# Mutating a minibinder against a Cytophagales lipocalin-like protein

A glutamate stands out at this site, a negative charge on a strand beside a patch of tyrosines and leucines. It belongs to the target, a lipocalin-like domain-containing protein from Cytophagales, here paired with a 93-residue minibinder.

Target: MKTLRFPLYLALGAAALLSSCKKDKDKDEVKPKTKTELLTDKSWMMTAQTITPGLRTSSGEVVTDLYAQMDACDQDDLLQFAKPDGYTLNEGATKCNPNGPQSYPGTWSFGSNESTLTLKLGNQDPNTYTVQEISDNTMRLTESGTSGGTSYTITYTFSKR

Starting binder: MKLIIIYIDSNPDGLVPGQKPPTFEQFKELRRKSLEAAGKPETFTDEELREFYDRLYKNPGEISEDELKEIFPSLIQVFNLKGRRYYILDLSA

Backbone model:
């Protein structure tokens, strides 16, 4: 089946739209999805988490891959977003605590012309991330901070499920 | 040879994106691994470990770096990212 996302380009022949009172529009044109539509149309599962610069162990090893450090029961968690602001952290196929809830409700919001995403889960303080990418198949978020005089960035990568 | 990042917040279910605090059983396993990496024996009871877990994840309060290193002797670094503390455990040795 052909995708509905033929070239995601140009705000579409506007002249054709203005002159197309008879609904004879070119059916090959596809409007780009908004960031909200991309965020909310399916669930997201983490596929990578990296830290830059890398962390140095006591043996001198440099570690950048934080995703490999997660337990498998955390790796199948799903981030789910609903319009207008509903956020759900879903445990997915496996729960780390089998007696715990399957999901945890919260809220989401974009800020700064959709360059930031703020997530709030339950009664927690909200967390705000920089949006590096939200596309048809990939969401990439970052956060940064300083420790011991060094600036570190953590990058989270998700794919749709 | 693993690093474990523990994000600590006032609500243990609130690590995002795609992170949440460890369960108590995961916390005890992290404790065990940290002791093994540091070559130290277990010195706390389950009740004492539950108290630390509750302070760390369920009841907001300050846990000092010294207290955290007592629980996780393999602690190598604490990050402060936008008012959140991340704790890095060196389980490689």
């Amino acid at each position: 089946m052909k995708t509905l996302r033929f070239p995601l380009y140009l705000a579409l022949g506007a002249a054709a739209l203005l002159s197309s009172c008879k609904k004879d529009k070119d059916k090959d044109e596809v409007k780009p999805k908004t960031k909200t539509e991309l965020l909310t149309d399916k669930s997201w599962m983490m596929t990578a988490q990296t830290i830059t610069p890398g962390l140095r162990t006591s043996s001198g090893e440099v570690v950048t891959d934080l995703y490999a450090q997660m337990d498998a029961c955390d790796q199948d968690d799903l981030l789910q977003f609903a319009k207008p602001d509903g956020y759900t952290l879903n445990e997915g196929a496996t729960k780390c605590n089998p007696n715990g809830p399957q999901s945890y409700p919260g809220t989401w919001s974009f800020g700064s012309n959709e360059s930031t995403l703020t997530l709030k889960l339950g009664n927690q303080d909200p967390n705000t991330y920089t949006v590096q990418e939200i596309s048809d198949n990939t969401m990439r978020l970052t956060e940064s901070g300083t420790s011991g005089g060094t600036s570190y960035t953590i990058t989270y990568t998700f794919s749709k499920r | 040879m693993k690093l474990i990042i523990i994000y600590i917040d006032s609500n243990p279910d609130g690590l995002v994106p795609g992170q949440k605090p460890p369960t108590f059983e995961q916390f005890k396993e992290l404790r065990r691994k940290s002791l093994e990496a540091a070559g130290k024996p277990e010195t706390f009871t389950d009740e004492e470990l539950r108290e630390f877990y509750d302070r760390l994840y369920k009841n907001p309060g300050e846990i000092s770096e010294d207290e955290l290193k007592e629980i996780f002797p393999s602690l190598i670094q604490v990050f402060n990212l936008k008012g959140r503390r991340y704790y890095i455990l060196d389980l490689s040795a």

All structures and binding outcomes are computed, not measured. Every mutation is in the binder, and each mutant is built from and compared with the running best, initially the starting design.

## Asn11 to Ala, Pro17 to Asp, Leu81 to Pro, Asp90 to Ala

Predicted binding is greatly reduced, and the mutant has no reliable pose. Originally, Asn11 rests on target Gln124, Pro17 on a largely aromatic target patch, and Leu81 on the target's Glu143 strand, while Asp90 hydrogen-bonds to target Ser58. Charge in that patch or proline in a strand could each be costly, but their effects are inseparable.

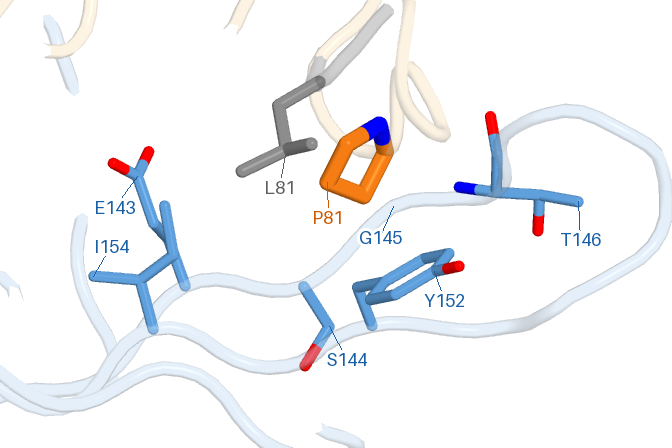
Leu81 to Pro, laid onto the earlier pose near target Glu143, Gly145 and Ile154, with the old side chain gray, the new orange and the target blue. The close-ups each come from a single predicted structure, whose polar contacts are dashed; a bond that most other predictions lack is treated as absent in the text.

## Leu3 to Phe, Asp9 to Leu, Pro12 to Phe, Gly14 to Met

These mutations leave predicted binding essentially unchanged and are dropped. Loop residue Leu3 lies against target Leu55, Thr57 and Val63, whereas Phe3 only brushes target Gln69. Met14 gains a backbone hydrogen bond to target Asn127, and positions 9 and 12 remain peripheral. Gains and losses may cancel.

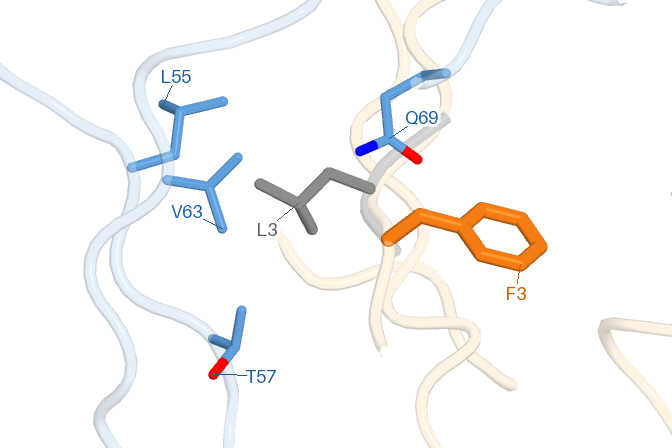
Leu3 to Phe, with target Leu55, Thr57, Val63 and Gln69.

## Leu81 to Met

Predicted binding is about the same, so leucine stays. Methionine, similarly hydrophobic and close in size, covers the same target residues: Glu143, Ser144, Gly145 and Ile154.

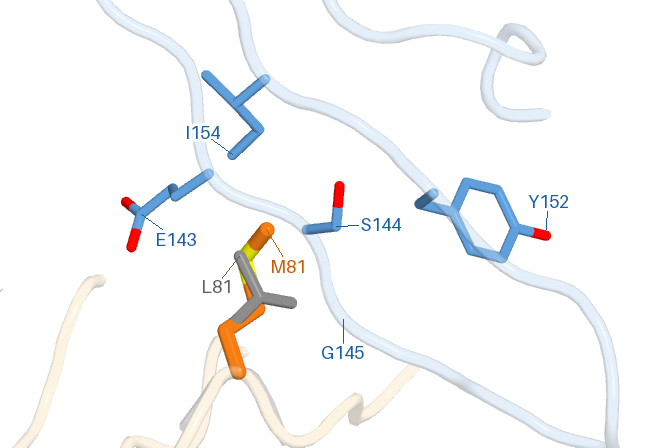
Leu81 to Met, with target Glu143, Ser144, Gly145 and Ile154.

## Arg84 to Gly, Asp90 to Glu

The modelled interaction gets weaker, with no dependable pose. Glycine cannot supply Arg84's salt bridge to target Glu143 or its hydrogen bond to target Asn127, and the longer Glu90 may overshoot target Ser58. Either strand mutation could be responsible.

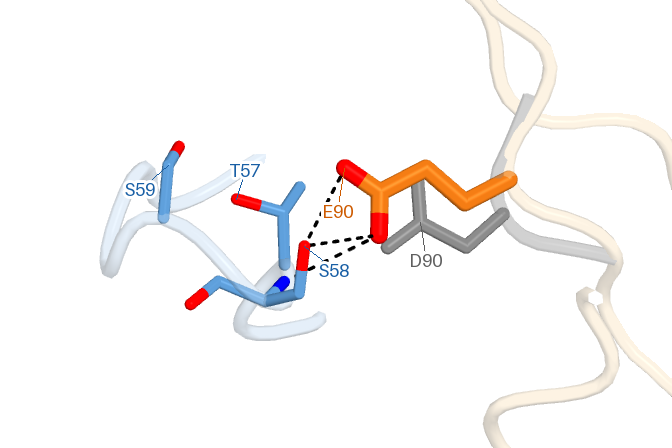
Asp90 to Glu, with target Thr57, Ser58 and Ser59.

## Gly14 to Leu

This mutation is predicted to destabilize the complex, and the binder's placement becomes uncertain. Gly14 sits in a loop, just grazing target Leu121 and Asn127. Methionine was tolerated here alongside other mutations, so size alone is an unlikely explanation; leucine's branching may fit poorly.

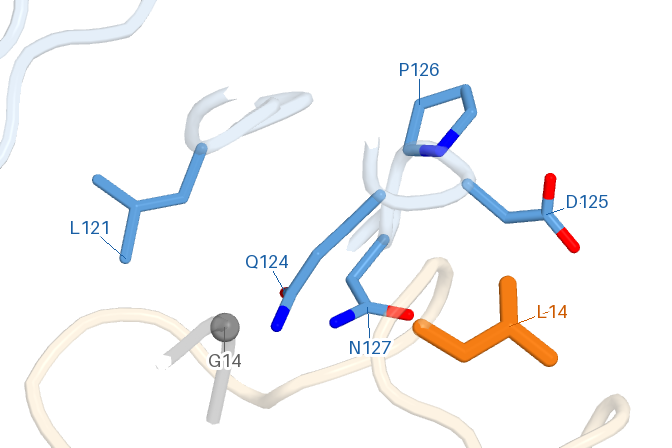
Gly14 to Leu, laid onto the earlier pose near target Leu121, Gln124 and Asn127.

## Pro12 to Tyr, Arg84 to Lys

The predicted effect is neutral, and neither mutation is kept. Lysine preserves arginine's positive charge and its bonds to target Glu143 and Asn127. Tyr12, like the proline, only skims the target around Gln124.

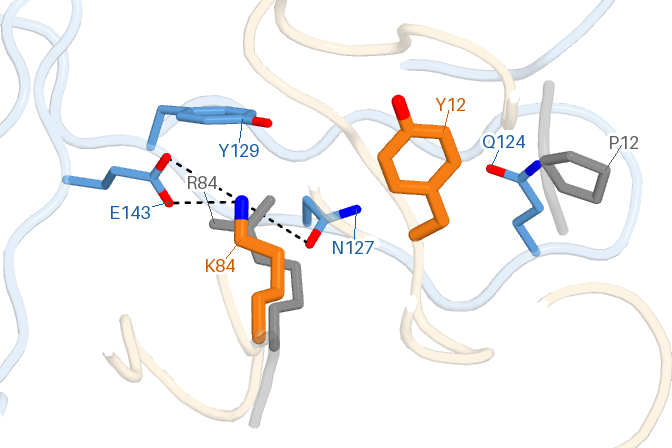
Arg84 to Lys and Pro12 to Tyr, with target Gln124, Asn127, Tyr129 and Glu143.

## Asn80 to Asp

Predicted binding is effectively unchanged, so asparagine remains. This strand position goes from faint contact with target Thr146 to a hydrogen bond between backbones, which needs no particular side chain.

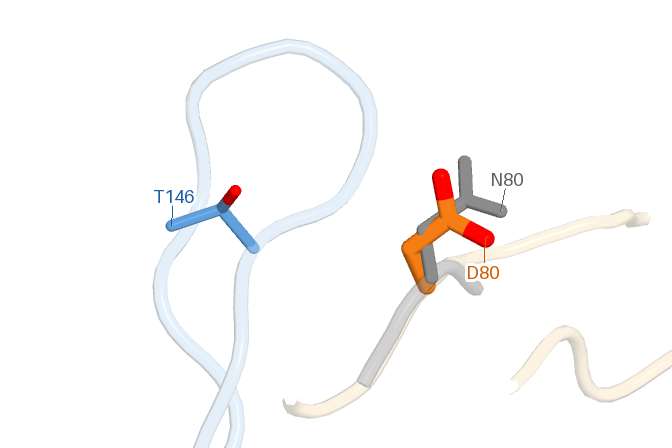
Asn80 to Asp, with target Thr146.

## Leu81 to Asp, Asp90 to Val

The pair is predicted to impair binding severely, leaving no convincing pose. Asp81 would put a negative charge beside target Glu143, and valine's side chain cannot hydrogen-bond to target Ser58. Both are plausible causes.

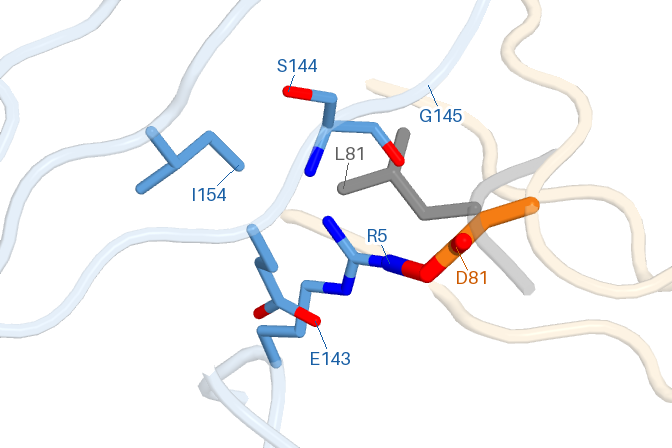
Leu81 to Asp, with target Arg5, Glu143, Gly145 and Ile154.

## Ile4 to Glu, Phe79 to Tyr

The modelled interaction gets much weaker, and the pose is unresolved. Loop residue Ile4 leans on target Gln69, and strand residue Phe79 on target Ile51, Leu55 and Ser147. Both mutations add polarity where nonpolar side chains pack, which may be the problem.

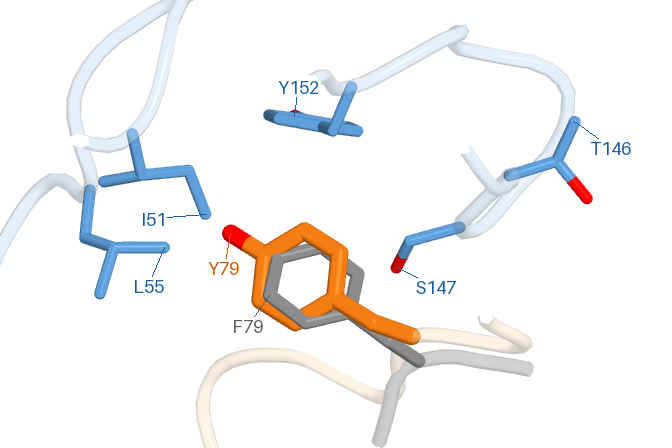
Phe79 to Tyr, with target Ile51, Leu55, Ser147 and Tyr152.

## Met1 to Ser, Phe79 to Ile

Predicted binding is improved, making this mutant the running best. The pose shifts, and Ile79 trades phenylalanine's contacts with target Ile51 and Leu55 for target Tyr152, while retaining Ser147. Asn80 pairs with the backbone of target Thr146, Tyr86 gains a hydrogen bond to target Tyr156, and binder helix residue Gln26 loses its contacts. Isoleucine suits strands and may help this pairing. Position 1 remains marginal, though neither mutation is tested alone.

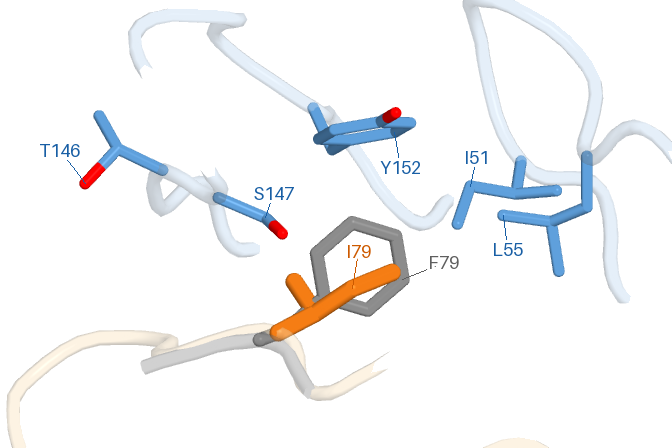
Phe79 to Ile, with target Ile51, Leu55, Ser147 and Tyr152.

## Ser1 to Phe, Arg84 to Leu

The predicted effect is negative. Arg84 lies against target Asn127 in the running best, whereas Leu84 only grazes target Glu143, and Phe1 finds little to touch. The pose moves, and Gln77 loses its hydrogen bond to target Ser147. Removing a positive charge near the glutamate may contribute.

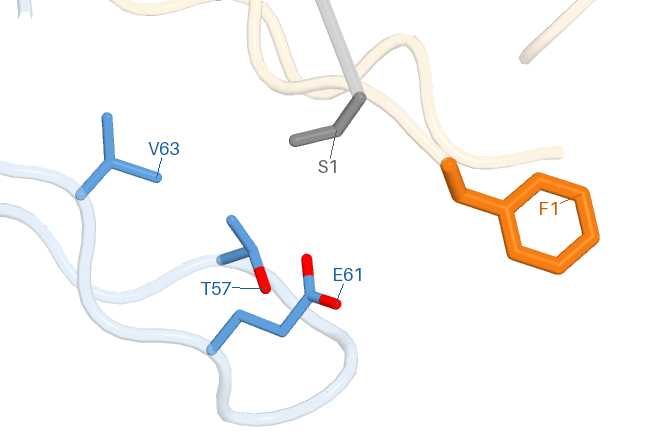
Ser1 to Phe, with target Thr57, Glu61 and Val63.

## Gln77 to Leu

This mutation is predicted to stabilize the complex and joins the running best. On the binder's second strand, Gln77 hydrogen-bonds to target Ser147 and Tyr152; leucine packs against both instead. Burying nonpolar surface against the tyrosine probably outweighs the lost bonds, which water can also provide.

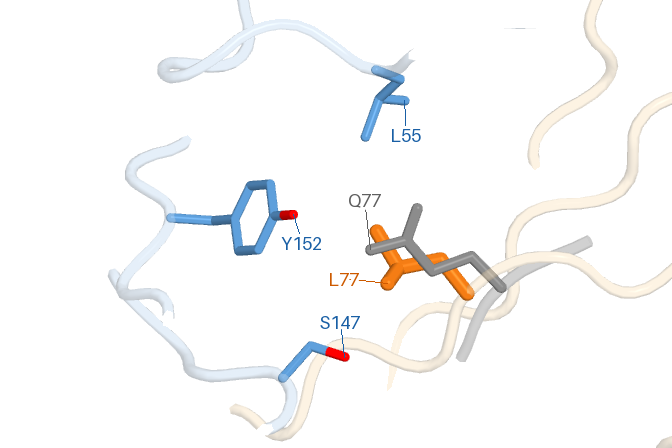
Gln77 to Leu, with target Leu55, Ser147 and Tyr152.

## Asn11 to Ser, Gly83 to Asn

Predicted binding is sharply reduced, and no trustworthy pose emerges. The shorter serine may lose Asn11's contact with target Gln124 and Asp125. Gly83 has no lasting target contact, but its loop may need glycine's flexibility.

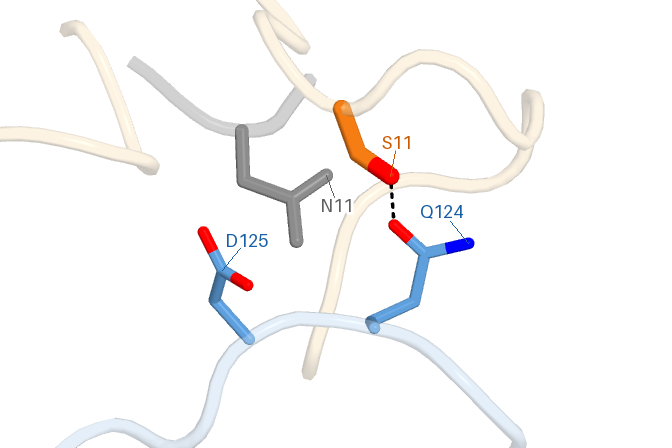
Asn11 to Ser, with target Gln124 and Asp125.

## Tyr86 to Leu

Predicted binding holds roughly steady, and tyrosine is retained. Strand residue Tyr86 hydrogen-bonds to target Glu143 and Tyr156 and covers Ile154, which leucine scarcely reaches. The contacts do not explain why this loss is tolerated.

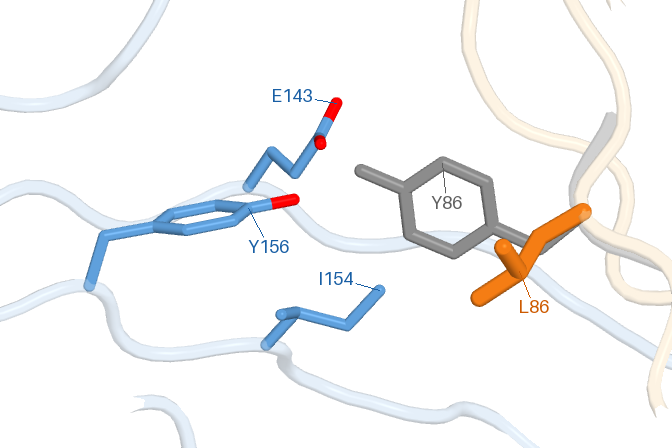
Tyr86 to Leu, with target Glu143, Ile154 and Tyr156.

## Lys2 to Arg, Ile8 to Val, Ser10 to Glu, Gln19 to Gly

The modelled interaction gets stronger, and all these mutations are kept. None of the positions has more than glancing target contact, before or after. Instead, Ile4 reaches target Thr57, and the backbones of Asp13 and Gly18 hydrogen-bond to target Tyr87 and Asp74, respectively. Gly19 might let the loop settle differently, but no single mutation can be credited.

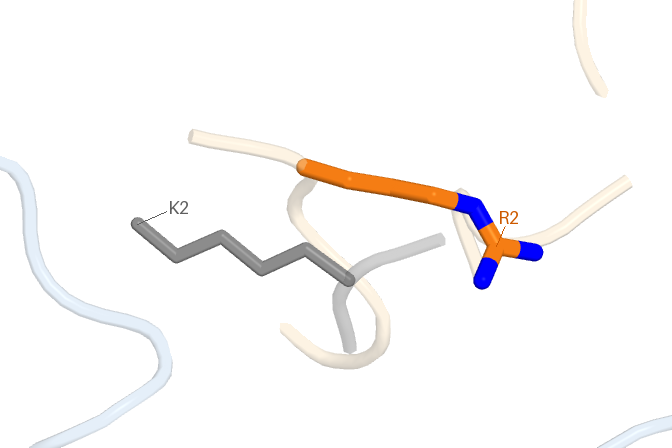
Lys2 to Arg, with the old binder laid onto the new pose and no target residue near enough to draw.

## What the predictions favor

The overall best carries Met1 to Ser, Lys2 to Arg, Ile8 to Val, Ser10 to Glu, Gln19 to Gly, Gln77 to Leu and Phe79 to Ile. Its predicted binding is greatly improved over the start, with a confidently modelled interface.

Final binder: SRLIIIYVDENPDGLVPGGKPPTFEQFKELRRKSLEAAGKPETFTDEELREFYDRLYKNPGEISEDELKEIFPSLILVINLKGRRYYILDLSA

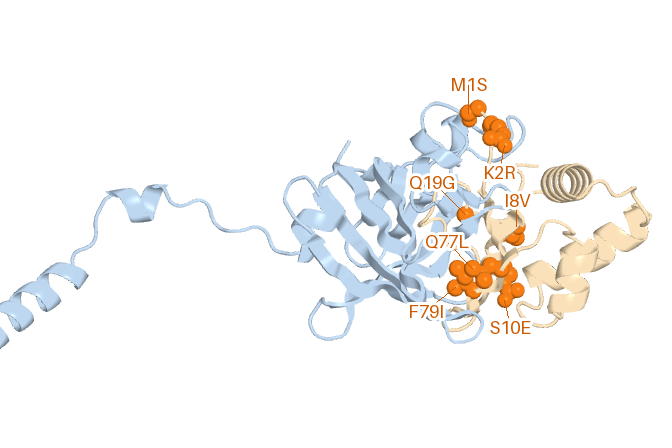
The final complex, target pale blue and binder pale orange, with mutated side chains as orange spheres.

The predictions favor a binder strand paired with the backbone of target Thr146, carrying aliphatic side chains at 77 and 79 against target Tyr152 and leucine or methionine at 81. Near target Glu143, they favor a positive charge at 84, while the hydrogen bonds of Tyr86 appear dispensable.

In the final model, binder Leu15 fills the target's hydrophobic patch around Tyr129, Leu141 and Phe158, and binder Lys20 forms salt bridges with target Asp74, Asp77 and Glu91, though neither is tested by mutation. Binder Ile4 and Ile5 cover target Thr57.

The clearest thing to avoid is leucine at binder position 14. Evidence from combined mutations also cautions against proline or aspartate at 81, added polarity at 4, 17 or 79, and replacing Asn11, Gly83 or Asp90.